How a Three-Stranded Set of Edits Reshaped a Binder for a YwpF-like Protein

The target is a YwpF-like family protein from Bacillaceae, and the binder covers a surface built mostly from its β-strands. Greasy side chains fill the middle of that surface, charged ones sit around them, and the start of the target chain lies along one side.

Target sequence: MKTFKLVALQFADKHDKPQPVTLLDGLIINKEDGENHWVLEALLDKEYEVMFQRLMMNKETFKVYATISKKSNDPATLSAVVTHITTIGNRISVLMDGLLTERRTNMSEIVLADLIEKGLSGPQLLTQFRLHLQDKKTTRPSAQ
Starting binder, 63 residues: QQQEEEEEEEEDEEHFKTLLRAAIRKVEKLARAIQQGDDSPEVYEEYVKYVRIKNMLEYVLSQ

The greasy center includes the target's L27, I29, V39, L43, I88 and L95. Around it lie the acids D25, E41 and D97 and the basic R91, with M1 at the chain start. The starting binder meets this surface mainly with its second helix, while F16 on its first helix and D12 in a loop reach M1. The structures are models, and every effect on binding described here is a computed estimate, not a laboratory result.

The first mutant combined D12G, E45F and Q63Y, written here as D12->G, E45->F and Q63->Y. In the starting design, D12's side chain hydrogen-bonded to the backbone of the target's M1, E45 formed a salt bridge with R91, and Q63 only grazed K31. Predicted affinity fell sharply, and the starting design was kept. G12 and F45 made no steady contact with the target, though Y63 both lay against K31 and hydrogen-bonded to it. Losing the E45 charge opposite R91 probably contributed, but the three mutations were not separated.

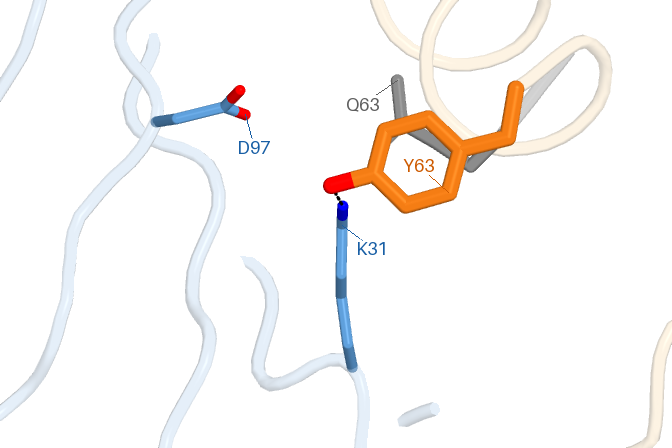
Q63->Y near the target's K31 and D97, with the old side chain gray, the new one orange and the target's residues blue. Throughout, dashed lines are the polar contacts of just the one model drawn; the text counts only contacts that most of the models share.

The next mutant carried F16->N, Y44->H and R52->Y. F16 rested on M1, Y44 lightly touched I88, G89 and R91, and R52 lay along D25, E41 and L43 with salt bridges to both acids. Together the changes were predicted to be strongly damaging and were dropped. The model could not place this mutant reliably, so its new contacts cannot be read. One plausible factor is N16, which puts a small polar group where a greasy ring had met M1.

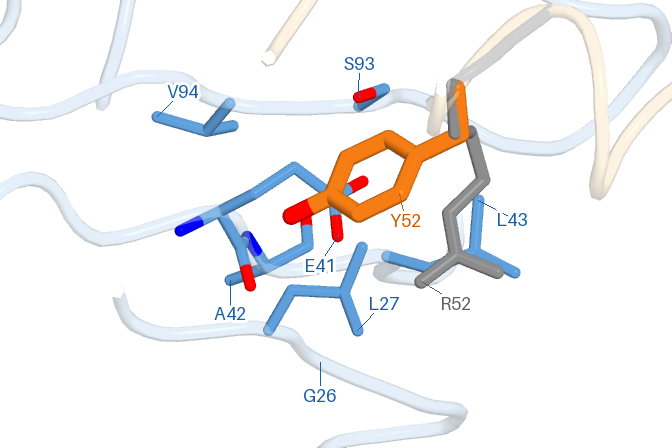
R52->Y, with the mutant laid onto the earlier design's pose, near the target's L27, E41, L43 and S93.

R52->L was then tried with I53->F. R52 had the contacts just described, and I53 made only slight contact with L27. The pair was predicted to be tolerated, with no real change in rank, and was not carried forward. L52 still touched D25, E41 and L43 but had no charge for salt bridges, while F53 settled against L27. Elsewhere, V48 lost I88, M56 lost I28 and V60 lost V39. The added greasy contact may have offset these losses.

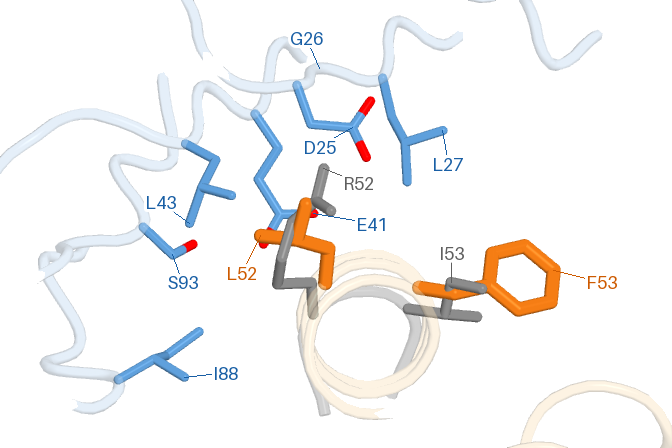
R52->L and I53->F near the target's D25, L27, E41 and L43.

Another mutant joined F16->Y to I53->M, again altering the residue on M1 and the one near L27. Predicted affinity stayed about level, so the best design so far remained the starting one. Y16 kept its contact with M1 and added a hydrogen bond to T3, whereas M53 had no steady contact. Tyrosine keeps the aromatic ring of phenylalanine, which may be why the swap was tolerated.

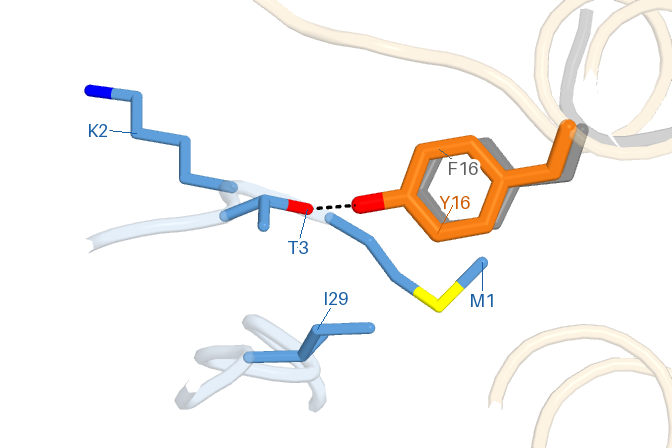
F16->Y near the target's M1, K2, T3 and I29.

Attention moved to the glutamate-rich start of the binder with E6->F, E9->G and E11->Q. None of these three glutamates had a steady contact with the target. The mutant ranked better and became the best design so far, so all three mutations were carried forward. F6 now lay against T3, G9 paired backbone to backbone with T3, and Q11 did the same with M1 while also hydrogen-bonding to T3. D12 lost its bond to M1's backbone. The new contacts along the start of the target chain probably outweighed that loss, though the contribution of each mutation is unknown.

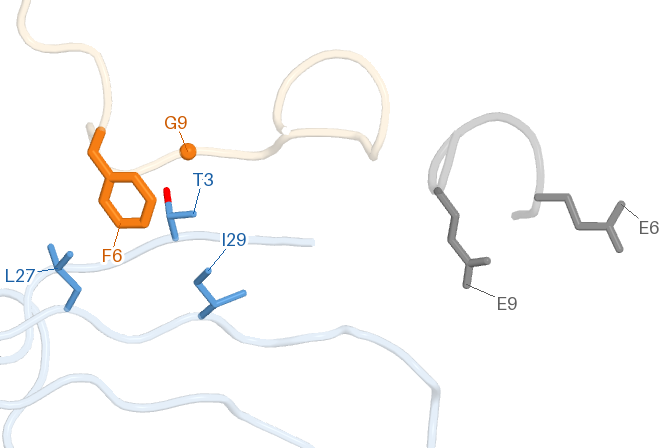
E6->F and E9->G, with the old binder laid onto the new pose, near the target's T3, L27 and I29.

On this new background, F16->N returned, now with V48->Y. F16 touched M1 and I29, and V48 sat against L43 and I88. The result was a large predicted loss, and neither mutation was kept. N16 still reached M1, but Y48 met I88 and G89 instead of L43, the whole pose shifted, and R52 gained contact with I88. Tyrosine is much bulkier than valine, so crowding at position 48 is a reasonable suspicion.

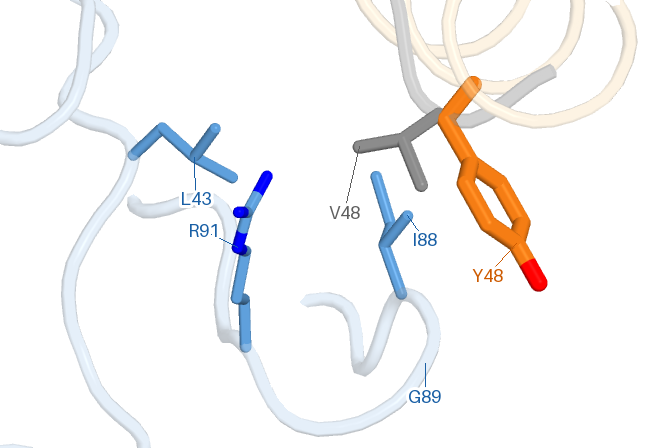
V48->Y near the target's L43, I88, G89 and R91.

Two greasy residues were exchanged for another in F16->L and M56->L. F16 touched M1 and I29, while M56 spanned L27, I28, I29, V39, L40, E41 and L95. The pair was predicted to be advantageous, and both mutations joined the best design so far. L16 kept M1 but not I29, and L56 kept all its partners except I28 and L40. Elsewhere, E8 gained contact with K5, and G9's backbone gained another hydrogen bond to T3. The direct contacts became fewer, so they do not explain the gain on their own.

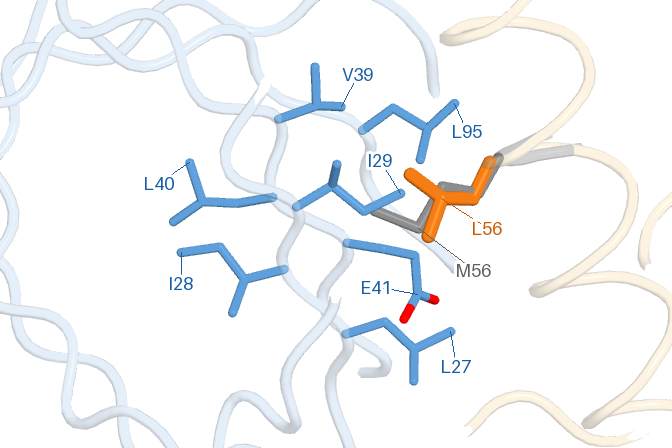
M56->L near the target's L27, I29, V39, E41 and L95.

The following mutant held G9->A, L16->H and R52->E. G9 bonded through its backbone to T3, L16 rested on M1, and R52 held its salt bridges to D25 and E41. It ranked far worse and was set aside. No trustworthy placement came out of the model, so the new contacts are unknown. E52 would bring a negative charge toward two target acids, and repulsion there is a likely part of the problem.

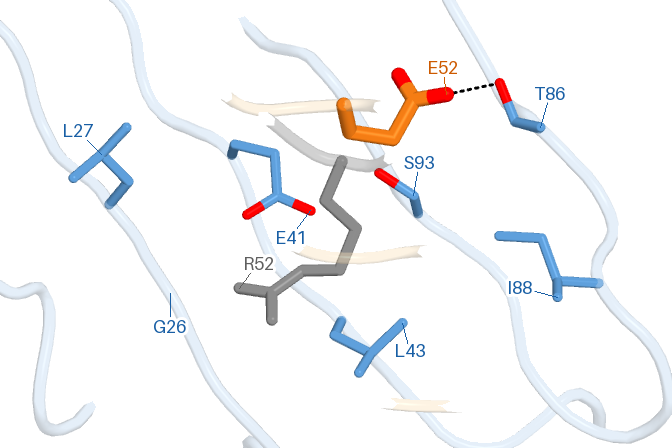
R52->E near the target's L27, E41, L43 and I88.

L16->I, V48->Y and V51->W were tested together. L16 touched M1, V48 now reached L43, I88 and R91, and V51 sat on I88. Predicted affinity dropped by a large margin, leaving the best design so far unchanged. I16 kept M1, Y48 kept only I88, and W51 touched T86 and I88. R52 gained I88, but N55 lost its hydrogen bond to T86. Two much larger side chains side by side near I88 may have been too much to fit.

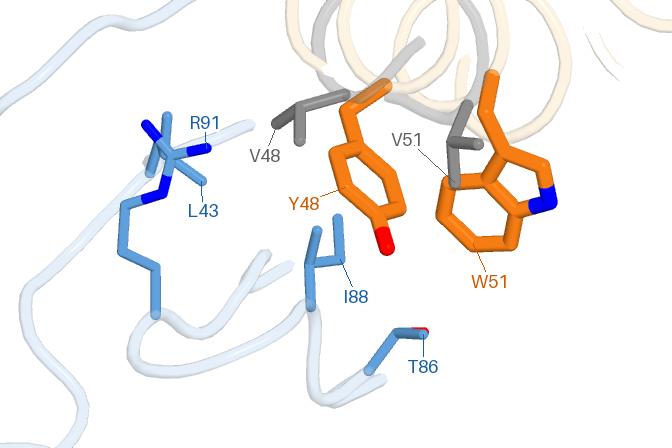
V48->Y and V51->W near the target's L43, T86, I88 and R91.

Q11->F, E45->R and L57->Y came next. Q11 paired with M1 through its backbone and both touched and hydrogen-bonded to T3, E45 bridged to R91, and L57 only brushed I29. This mutant ranked worse and was not adopted. F11 kept the backbone pairing but lost T3, R45 had no steady contact, and Y57 lay on I29. E10 gained K2, while F6 lost I29, E7's backbone lost its bond to T3 and E8 lost K5. R45 places a positive charge near the target's positive R91, a probable drawback.

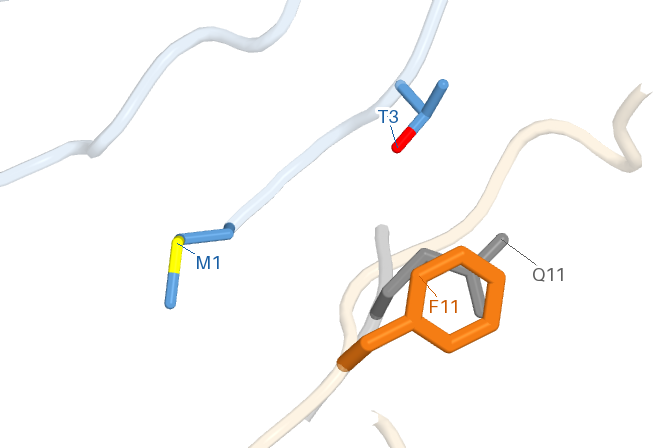
Q11->F near the target's M1 and T3.

A further mutant combined E8->N, V48->Y and Y59->N. E8 touched F4, K5 and S69, and its side chain hydrogen-bonded to K5's backbone and to S69. V48 covered L43, I88 and R91, and Y59 lay across V39, T83, L95 and D97 with a hydrogen bond to D97. The combination was predicted to be severely damaging and was rejected. Its pose was too uncertain to yield contacts. N59 is smaller and has no aromatic ring to cover the target's greasy residues, which may have hurt.

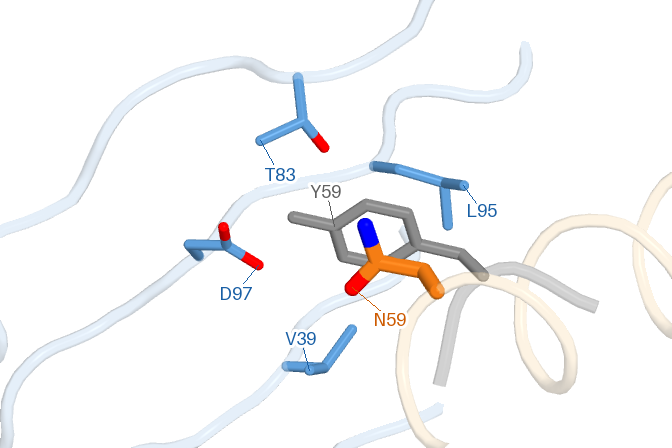
Y59->N near the target's V39, T83, L95 and D97.

L16->I and Y44->H reappeared, this time with L56->D. L16 sat on M1, Y44 made slight contact with I88, G89 and R91, and L56 touched L27, I29, V39, E41 and L95. The mutant ranked far worse, and nothing was kept. Again the model gave no dependable placement. D56 would set a negative charge among greasy residues and close to the acidic E41, a poor match in principle.

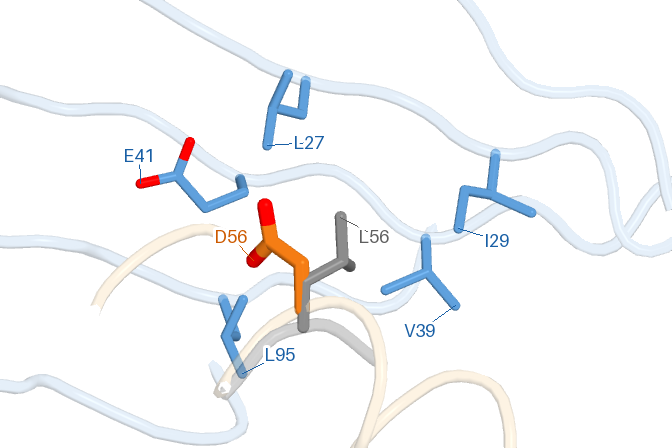
L56->D, with the mutant laid onto the earlier design's pose, near the target's L27, I29, V39, E41 and L95.

Q11->N, Y44->F and E58->Q were then combined. Q11 had its bonds to M1 and T3, Y44 its light touch near I88, and E58 no steady contact. Predicted affinity was essentially unchanged, and the best design so far stood. N11 kept both hydrogen-bonding partners but no longer lay against T3, F44 settled on I88, and Q58 still touched nothing steadily. Y47 also gained I88. Asparagine is a shorter relative of glutamine with the same polar group, which fits the mild result.

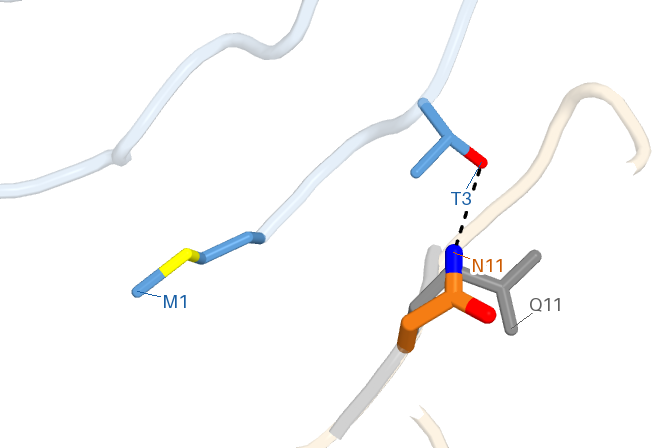
Q11->N near the target's M1 and T3.

E7->I was paired with L56->F. E7's backbone hydrogen-bonded to T3, and L56 filled the greasy center. The pair ranked worse and was discarded. I7 had no steady contact, whereas F56 kept every partner of L56 and added I28. V60 gained I29, but F6 lost I29, Q11 lost its hydrogen bond to T3 and V48 lost L43. The larger ring at position 56 may have disturbed its neighbors, although E7->I could also be responsible.

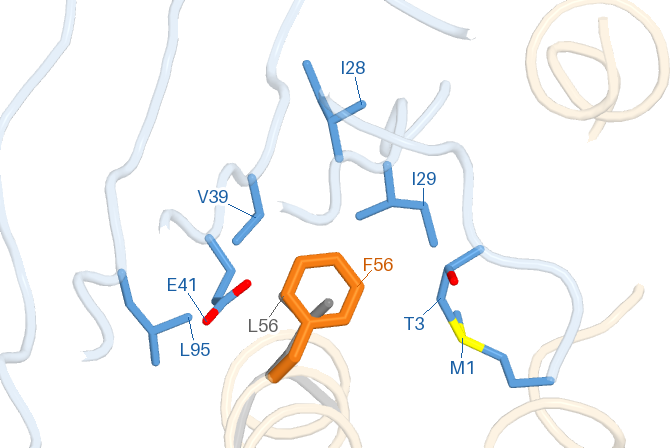
L56->F near the target's I28, I29, V39, E41 and L95.

Another mutant took F6->E and Q11->E, restoring the original glutamates, together with N55->R. F6 covered T3, L27 and I29, Q11 had its contacts with M1 and T3, and N55 hydrogen-bonded to T86. Predicted affinity decreased, so all three were left out. E6 bonded through its backbone to S69, E11 kept only the backbone pairing with M1, and R55 merely skimmed T86 and L95. Q3 gained N73 and D74, but E7 lost T3, and E8 lost its hydrogen bonds to K5's backbone and S69. Replacing a greasy ring over L27 and I29 with a charged group probably cost something.

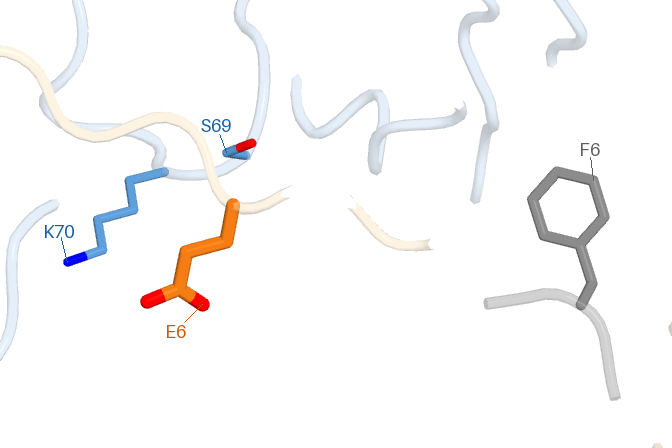
F6->E, with the old binder laid onto the new pose, near the target's S69 and K70.

V27->A, A31->G and E58->Q changed three helix positions, none in steady contact with the target. The mutant ranked about the same and was not carried forward. All three new residues likewise stayed clear of the target, which fits the lack of effect.

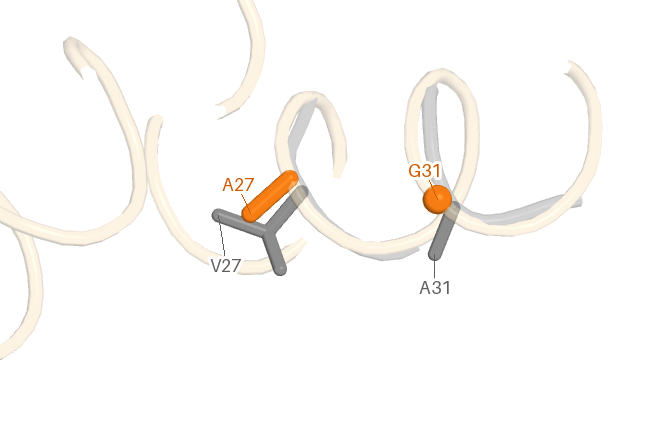
V27->A and A31->G, with no target residue close enough to be drawn.

The overall best was therefore the mutant that added F16->L and M56->L to E6->F, E9->G and E11->Q. It ranked far better than the starting design, and its modelled interface is confident.

Best design: QQQEEFEEGEQDEEHLKTLLRAAIRKVEKLARAIQQGDDSPEVYEEYVKYVRIKNLLEYVLSQ

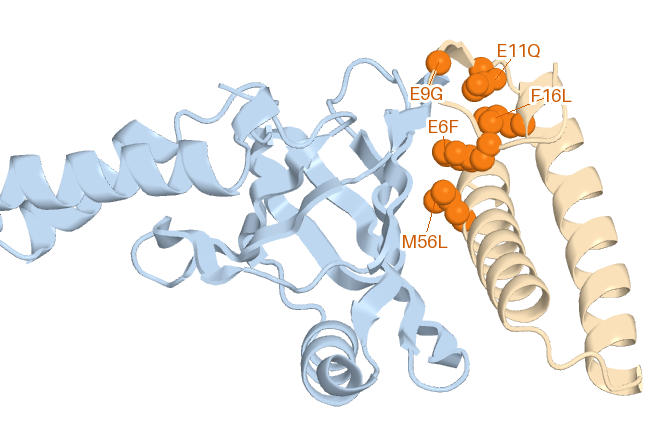
The whole complex, target pale blue and binder pale orange, with the side chains that differ from the start as orange spheres.

For this target, the predictions favor a binder that does two jobs. Its second helix should cover the greasy center: leucine at 56, valine at 48 and 51, and tyrosine at 59, which also bonds to D97. Tyrosine at 48 was in a far worse mutant each time it appeared, always with other changes. At 56, aspartate and phenylalanine both came in losing combinations. The charged rim favors glutamate at 45, opposite R91, and arginine at 52, between D25 and E41. Leucine at 52 was tolerated alongside I53->F, so the salt bridges may not be essential, but glutamate there looks risky.

The binder's first residues should run along the start of the target chain, with a greasy ring at 6, glycine at 9 and a polar, uncharged side chain at 11. Glutamine served at 11, and asparagine was tolerated. Position 16, over M1, favors a greasy residue: leucine is in the best design, tyrosine was tolerated in place of phenylalanine, and asparagine and histidine appeared only in far worse mutants. Isoleucine did too, but its partners may be to blame. Positions 27, 31 and 58 seem free to vary. Most mutations were tested in company, so these preferences are best treated as hypotheses to test one at a time.